Client: The target is a peptidylprolyl isomerase from Micromonas: MPPTLELQIERAGDGKNYPKKGDNVSVHYTMRLSSGREVDNSYKRKTPFRFRVASGQVVKGWDQAVTQLSVGEKATTTFPANLAFGRTGLPGLIPPNQDLNVTLELVSIETDADVEAMLTGDDSFAVAE

The starting nanobody, numbered sequentially along its chain, is: EVQLVESGGGLVQTGDSLRLSCAASGSTLKNPEMAWFRQAPGKQRELVARVNNFGIINYADFAKVRFTISRDTAKQTVYLQMSSLRPEDTAVYYCAVAIMSFRYWGQGTQVTVSS

Co-folded model of the target and the binder:
Amino acid sequence: MPPTLELQIERAGDGKNYPKKGDNVSVHYTMRLSSGREVDNSYKRKTPFRFRVASGQVVKGWDQAVTQLSVGEKATTTFPANLAFGRTGLPGLIPPNQDLNVTLELVSIETDADVEAMLTGDDSFAVAE
Amino acid sequence: EVQLVESGGGLVQTGDSLRLSCAASGSTLKNPEMAWFRQAPGKQRELVARVNNFGIINYADFAKVRFTISRDTAKQTVYLQMSSLRPEDTAVYYCAVAIMSFRYWGQGTQVTVSS
């Protein structure tokens, strides 16, 4: 059985508001291969990523990690491959059976109305290179 | 590699309709954001329509009345129904999918609308 993800806290959050399954969250993050190669960084895009917890929208490691963070908290961890992209990987970008080194910051827990307002005005494909 | 396969383009006349389809493969995540973009000669690629991971749909102003995006989430396939086509709709139409924040683009399908 893979162990519960162990987070190294880099900055404490509010210690009160922890997301639950089904909550909408926004996060800032970085993801690196075990080689050190950075494959994604939301801070460079200056736009947090939004998803609904435990709904299949992100890899399992994100769901597990984000429920351990209070709003404002930033941590680092390593997702074993089975909590990341598994034996499939993400062809062309993430190799099969790849562990991921992840920094994750819980920016907010958002209501359905907040999400609708932001995403209606947001173009997720209009990211600069 | 995540692969996107567009189909349904072609040469049509003003006033005709076309239905574009795009199937995504190589992803294990549910309900990825999918979108249609187009690029006319000498112009920048522009959004036509998208459906995000929450199911929210957005249209460009030029598309709001004449075009409809829909999705079959079981097949990871997105459609663009285009009606009342005009010569200014002539462009290469690209399908896009966002797997988390990673963006993949199809090779495009040509739509040409003649007088």

Consultant: All structures and binding changes here come from a computational model, and none has been observed experimentally.

Client: Round 1 is A98K, in the binder's CDR3. What happens?

Consultant: It is predicted to bind more tightly and becomes the baseline. A98 rested against target F125, whereas the lysine has no lasting partner. Elsewhere, binder L29 gains target V59, M100 trades target V58 for M31, and S101 loses a hydrogen bond to target Y29. These shifts offer no clear explanation.

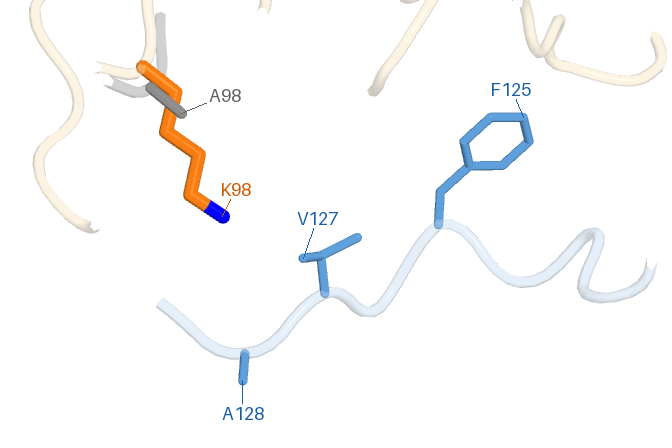
A98K near target F125, V127 and A128, with the old side chain gray, the new one orange and target residues blue. Dashes in these pictures mark polar contacts in a single prediction; the text goes by what most predictions agree on, which may be fewer bonds.

Client: Round 2 pairs N31D in CDR1 with S101V in CDR3. How do they fare?

Consultant: Together they are predicted to improve binding, and both join the baseline. N31 had no steady contact, but D31 hydrogen-bonds to target Q57. Binder position 101 gives up hydrogen bonds to target D40 and R45 to lie against Y29 and F49, aromatic rings that should suit valine. This round cannot divide the credit.

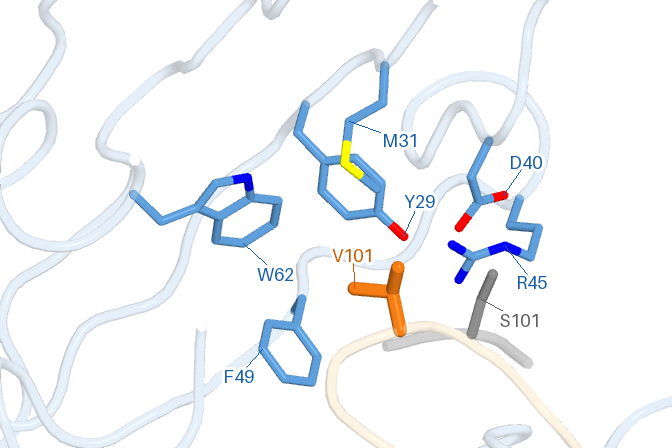
S101V among target Y29, M31, D40, R45, F49 and W62.

Client: What about A96I, at the base of CDR3, in round 3?

Consultant: The model makes it less likely to bind. Both side chains touch target F125, but with isoleucine, binder W105 loses that ring and K98 loses target F49. The extra bulk may disturb how the binder cradles F125, so alanine stays.

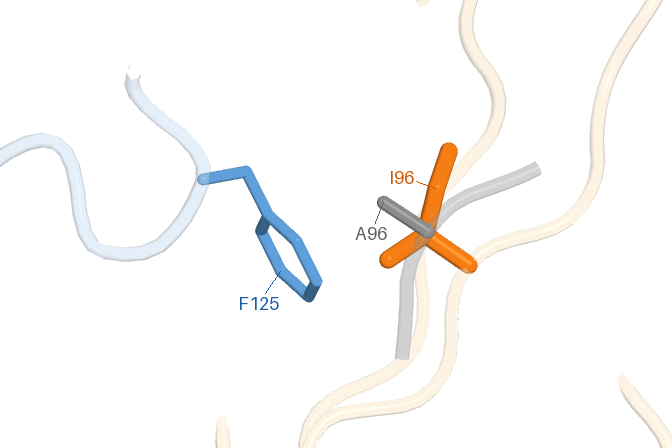
A96I beside target F125.

Client: Round 4 tries K30G in CDR1.

Consultant: This is expected to be a much weaker binder. Glycine keeps the backbone hydrogen bond to target G56 but loses the packing against it, and neighboring binder D31 lets go of target Q57. New contacts, including hydrogen bonds to target S124, do not compensate. Glycine may leave CDR1 too flexible.

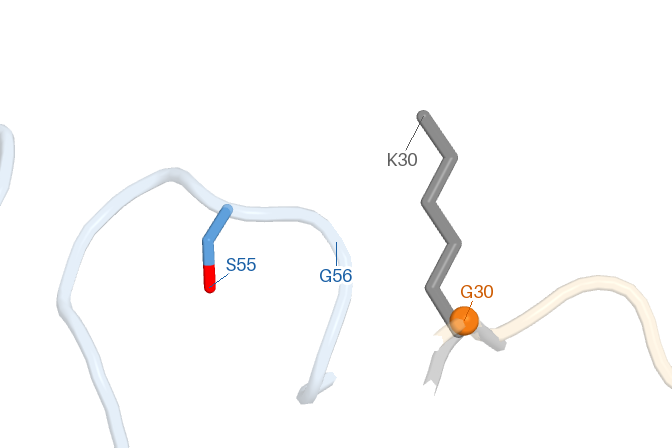
K30G next to target S55 and G56.

Client: And round 5, with N52I in CDR2 and A96W in CDR3?

Consultant: The pair is predicted to destabilize the complex severely. Binder N52 only grazed target L119, and A96 sat against F125. The variant cannot be placed with confidence, so its contacts are unknown. Crowding by tryptophan would fit round 3, but either edit could be responsible.

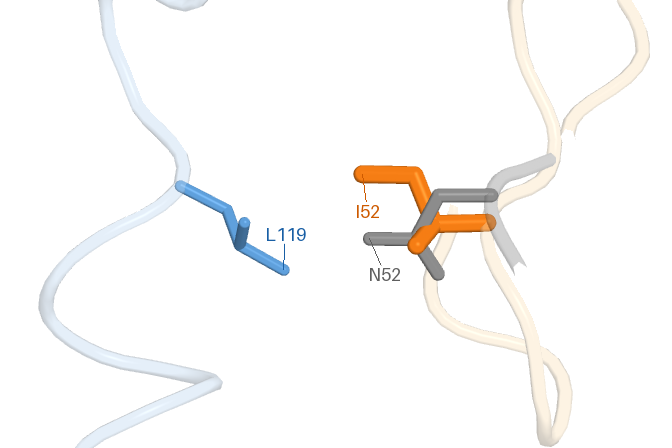
N52I near target L119, with the variant laid onto the earlier design's pose.

Client: Round 6 makes M100Y in CDR3. What is the prediction?

Consultant: It is far less likely to bind, by the model. M100 nestles against target V58, V59 and W62, while the tyrosine variant has no reliable binding arrangement. Flexible methionine can presumably follow this hydrophobic surface in a way that a rigid ring with a polar tip cannot.

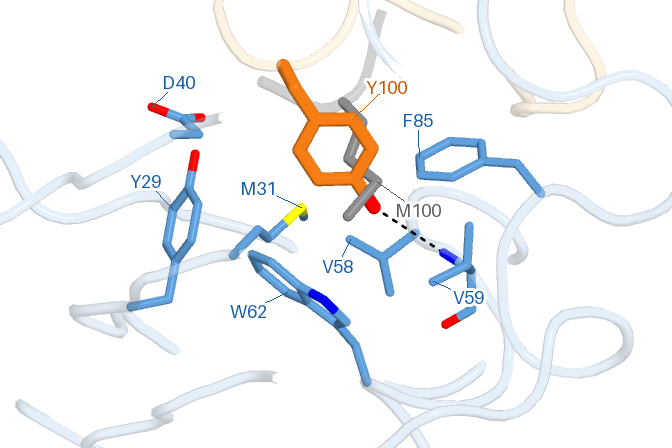
M100Y among target Y29, M31, D40, V58, V59, W62 and F85.

Client: How does V101F do in round 7?

Consultant: It is predicted to bind more weakly. Phenylalanine keeps target Y29 and reaches M31, D40 and W62, but leaves F49. Binder K98 also loses F49, and D31 loses target Q57. The larger ring may shift the binder at the expense of contacts elsewhere, so valine remains.

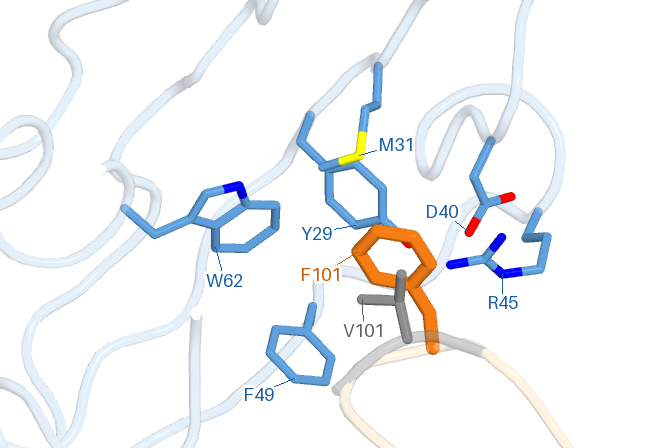
V101F among target Y29, M31, D40, R45, F49 and W62.

Client: Round 8 is I99F, also in CDR3.

Consultant: That is predicted to stabilize the complex, and it is carried into the baseline. Neither side chain has a steady target contact, and the only change is that binder K98 loses target F49. An effect on the loop's shape is possible, but the contacts do not account for the gain.

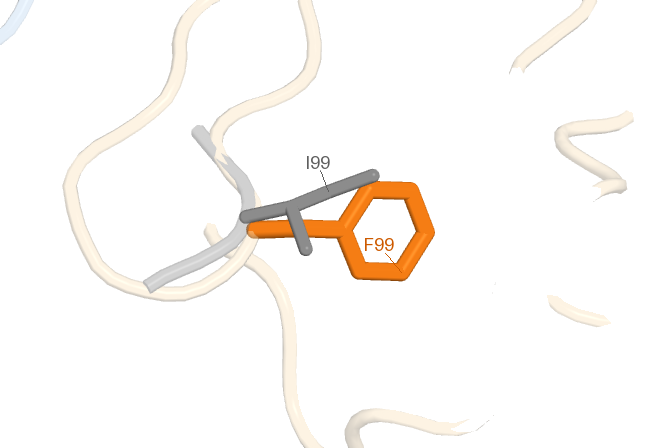
I99F, with no target residue close enough to be drawn.

Client: Round 9 combines F54V in CDR2 with V97A in CDR3. What follows?

Consultant: Binding is predicted to be greatly impaired. Binder F54 spans target N24, R50, F51, V115 and L119, bridging strands and a helix, while valine reaches only V115. Position 97 merely brushes target F125 before and after. The lost ring is the likelier cause, though the edits are not separated.

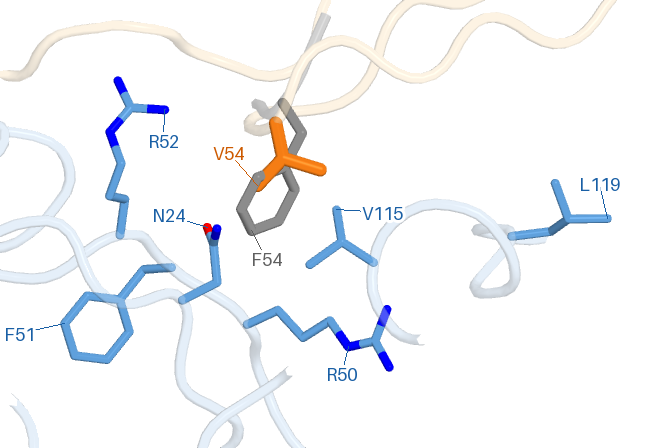
F54V amid target N24, R50, F51, R52, V115 and L119.

Client: What does R103Y, in CDR3, do in round 10?

Consultant: It gives what is expected to be a weaker binder. Binder R103 lies against target F125, close to the like charge of target R45. Tyrosine removes that potential repulsion, keeps F125 and hydrogen-bonds to the backbone of target S124. All this looks favorable, so the contacts leave the decline unexplained.

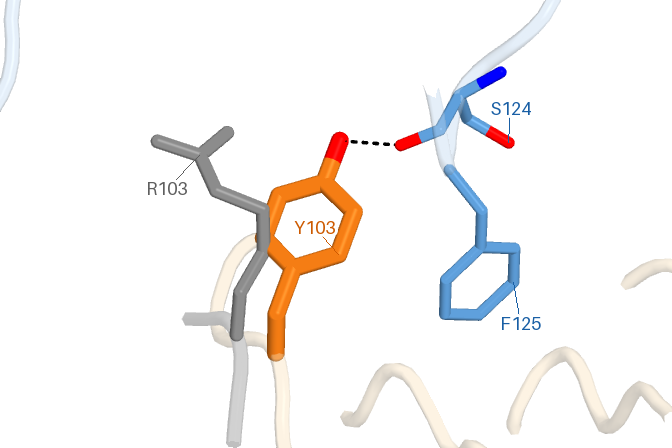
R103Y beside target S124 and F125.

Client: For round 11, what about F54H?

Consultant: It is predicted to bind much more weakly. Histidine retains target N24, R50 and V115 and adds a hydrogen bond to N24, but loses F51 and L119. Binder D31 also drops its hydrogen bond to target Q57. A smaller, more polar ring seems a poor substitute against those hydrophobic residues.

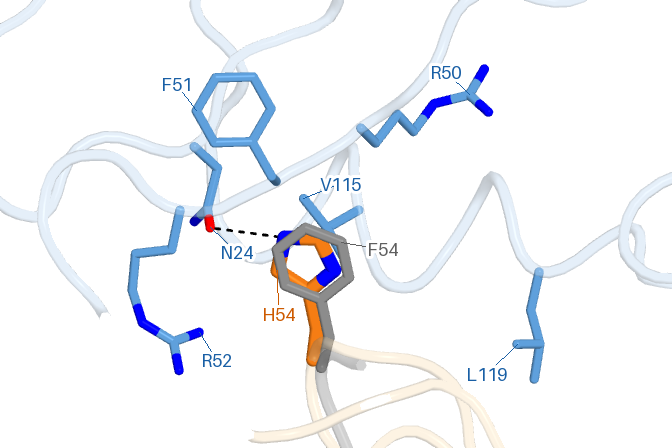
F54H amid target N24, R50, F51, R52, V115 and L119.

Client: And F54W in round 12?

Consultant: By the model, it is much less likely to bind. Tryptophan keeps phenylalanine's partners except target L119, while binder I56 loses target V115 and D31 loses Q57. Valine, histidine and tryptophan all miss L119, which suggests that this site needs phenylalanine's particular size and shape.

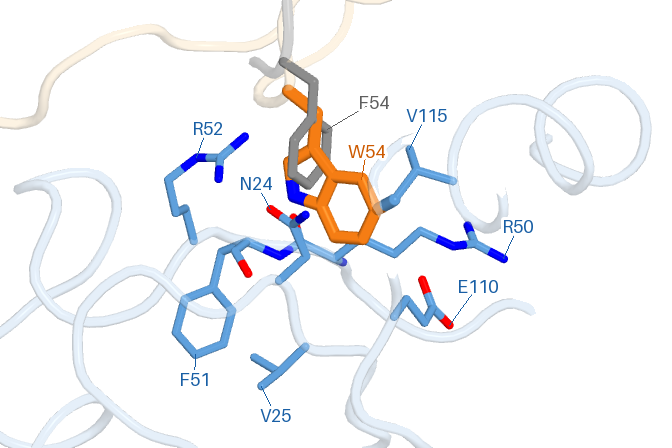
F54W amid target N24, V25, R50, F51, R52, E110 and V115.

Client: Round 13 puts serine back with V101S.

Consultant: The edit is predicted to impair binding sharply. Serine hydrogen-bonds to target Y29 and D40 in place of valine's packing on Y29 and F49. Binder F102 loses target V39, and D31 its bond to Q57. This isolates valine's value in the current baseline and, with round 7, points to a compact hydrophobic side chain here.

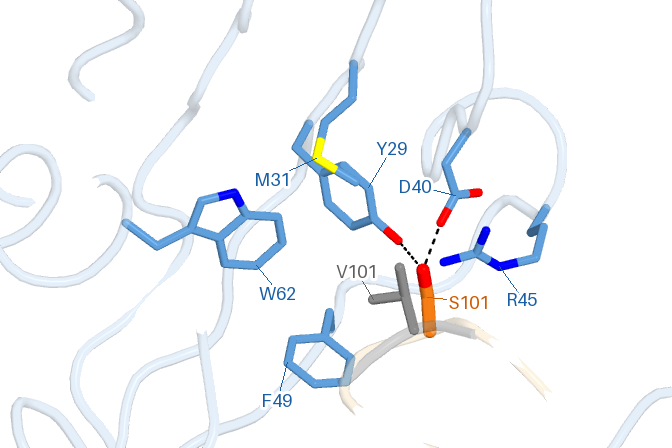
V101S among target Y29, M31, D40, R45, F49 and W62.

Client: Where does D31Y, in CDR1, lead in round 14?

Consultant: To a design expected to be a far weaker binder. D31 touches and hydrogen-bonds to target Q57, whereas the model finds no trustworthy placement for the tyrosine variant. A short polar side chain probably fits beside this target loop better than a bulky ring.

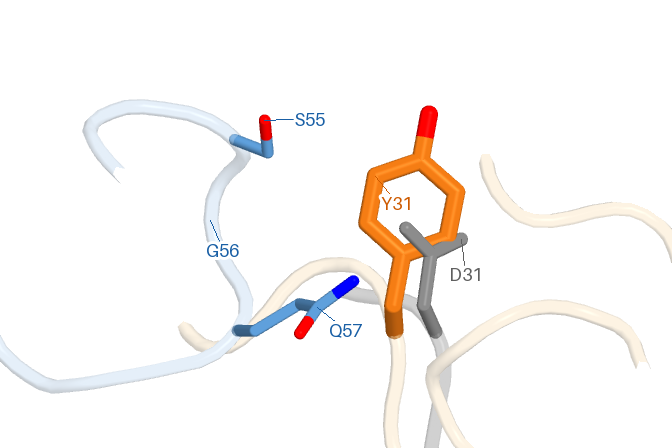
D31Y near target S55, G56 and Q57.

Client: Round 15 is V97F in CDR3. Does it matter?

Consultant: Predicted binding is essentially unchanged, and the baseline keeps valine. Both side chains only skim target F125, so the added bulk apparently neither helps nor interferes.

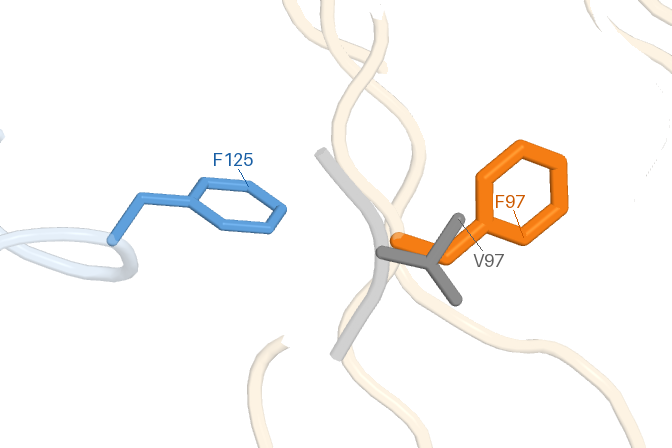
V97F near target F125.

Client: Which design comes out best overall?

Consultant: The baseline from round 8, carrying N31D, A98K, I99F and S101V. It is predicted to bind far more tightly than the start, with a confidently modelled interface: EVQLVESGGGLVQTGDSLRLSCAASGSTLKDPEMAWFRQAPGKQRELVARVNNFGIINYADFAKVRFTISRDTAKQTVYLQMSSLRPEDTAVYYCAVKFMVFRYWGQGTQVTVSS

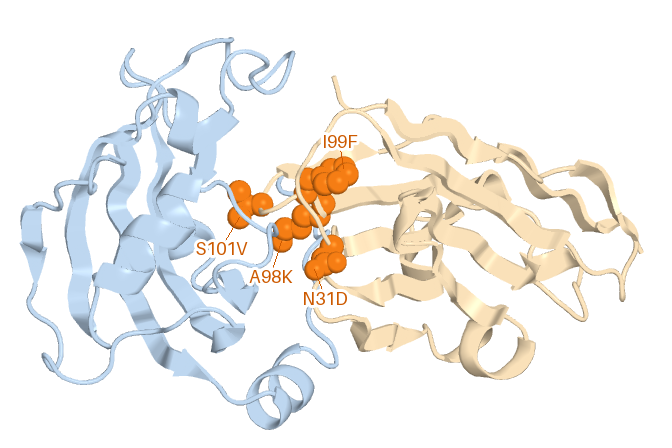
The whole final complex, with the target pale blue, the binder pale orange and side chains that differ from the start as orange spheres.

Client: So what does this target want from a binder?

Consultant: The predictions favor closely fitted hydrophobic side chains. Binder position 54 wants phenylalanine, reaching from target F51 to V115 and L119. In CDR3, flexible M100 meets target V58, V59 and W62, and compact V101 meets Y29 and F49. Binder F102, never varied, covers a patch including target M31, F85 and L93.

Target F125 is surrounded by binder residues including F37, A96, K98, R103 and W105, with small alanine preferred at 96. At the target's G56 and Q57 loop, the model favors binder K30 and a short polar D31, alongside hydrogen bonds from N53. It also prefers K98, F99 and R103, for reasons the contacts leave open.

The predictions argue against glycine at binder position 30, extra bulk at 31, 54, 96, 100 or 101, and trading hydrophobic fit for hydrogen bonds at 54 or 101.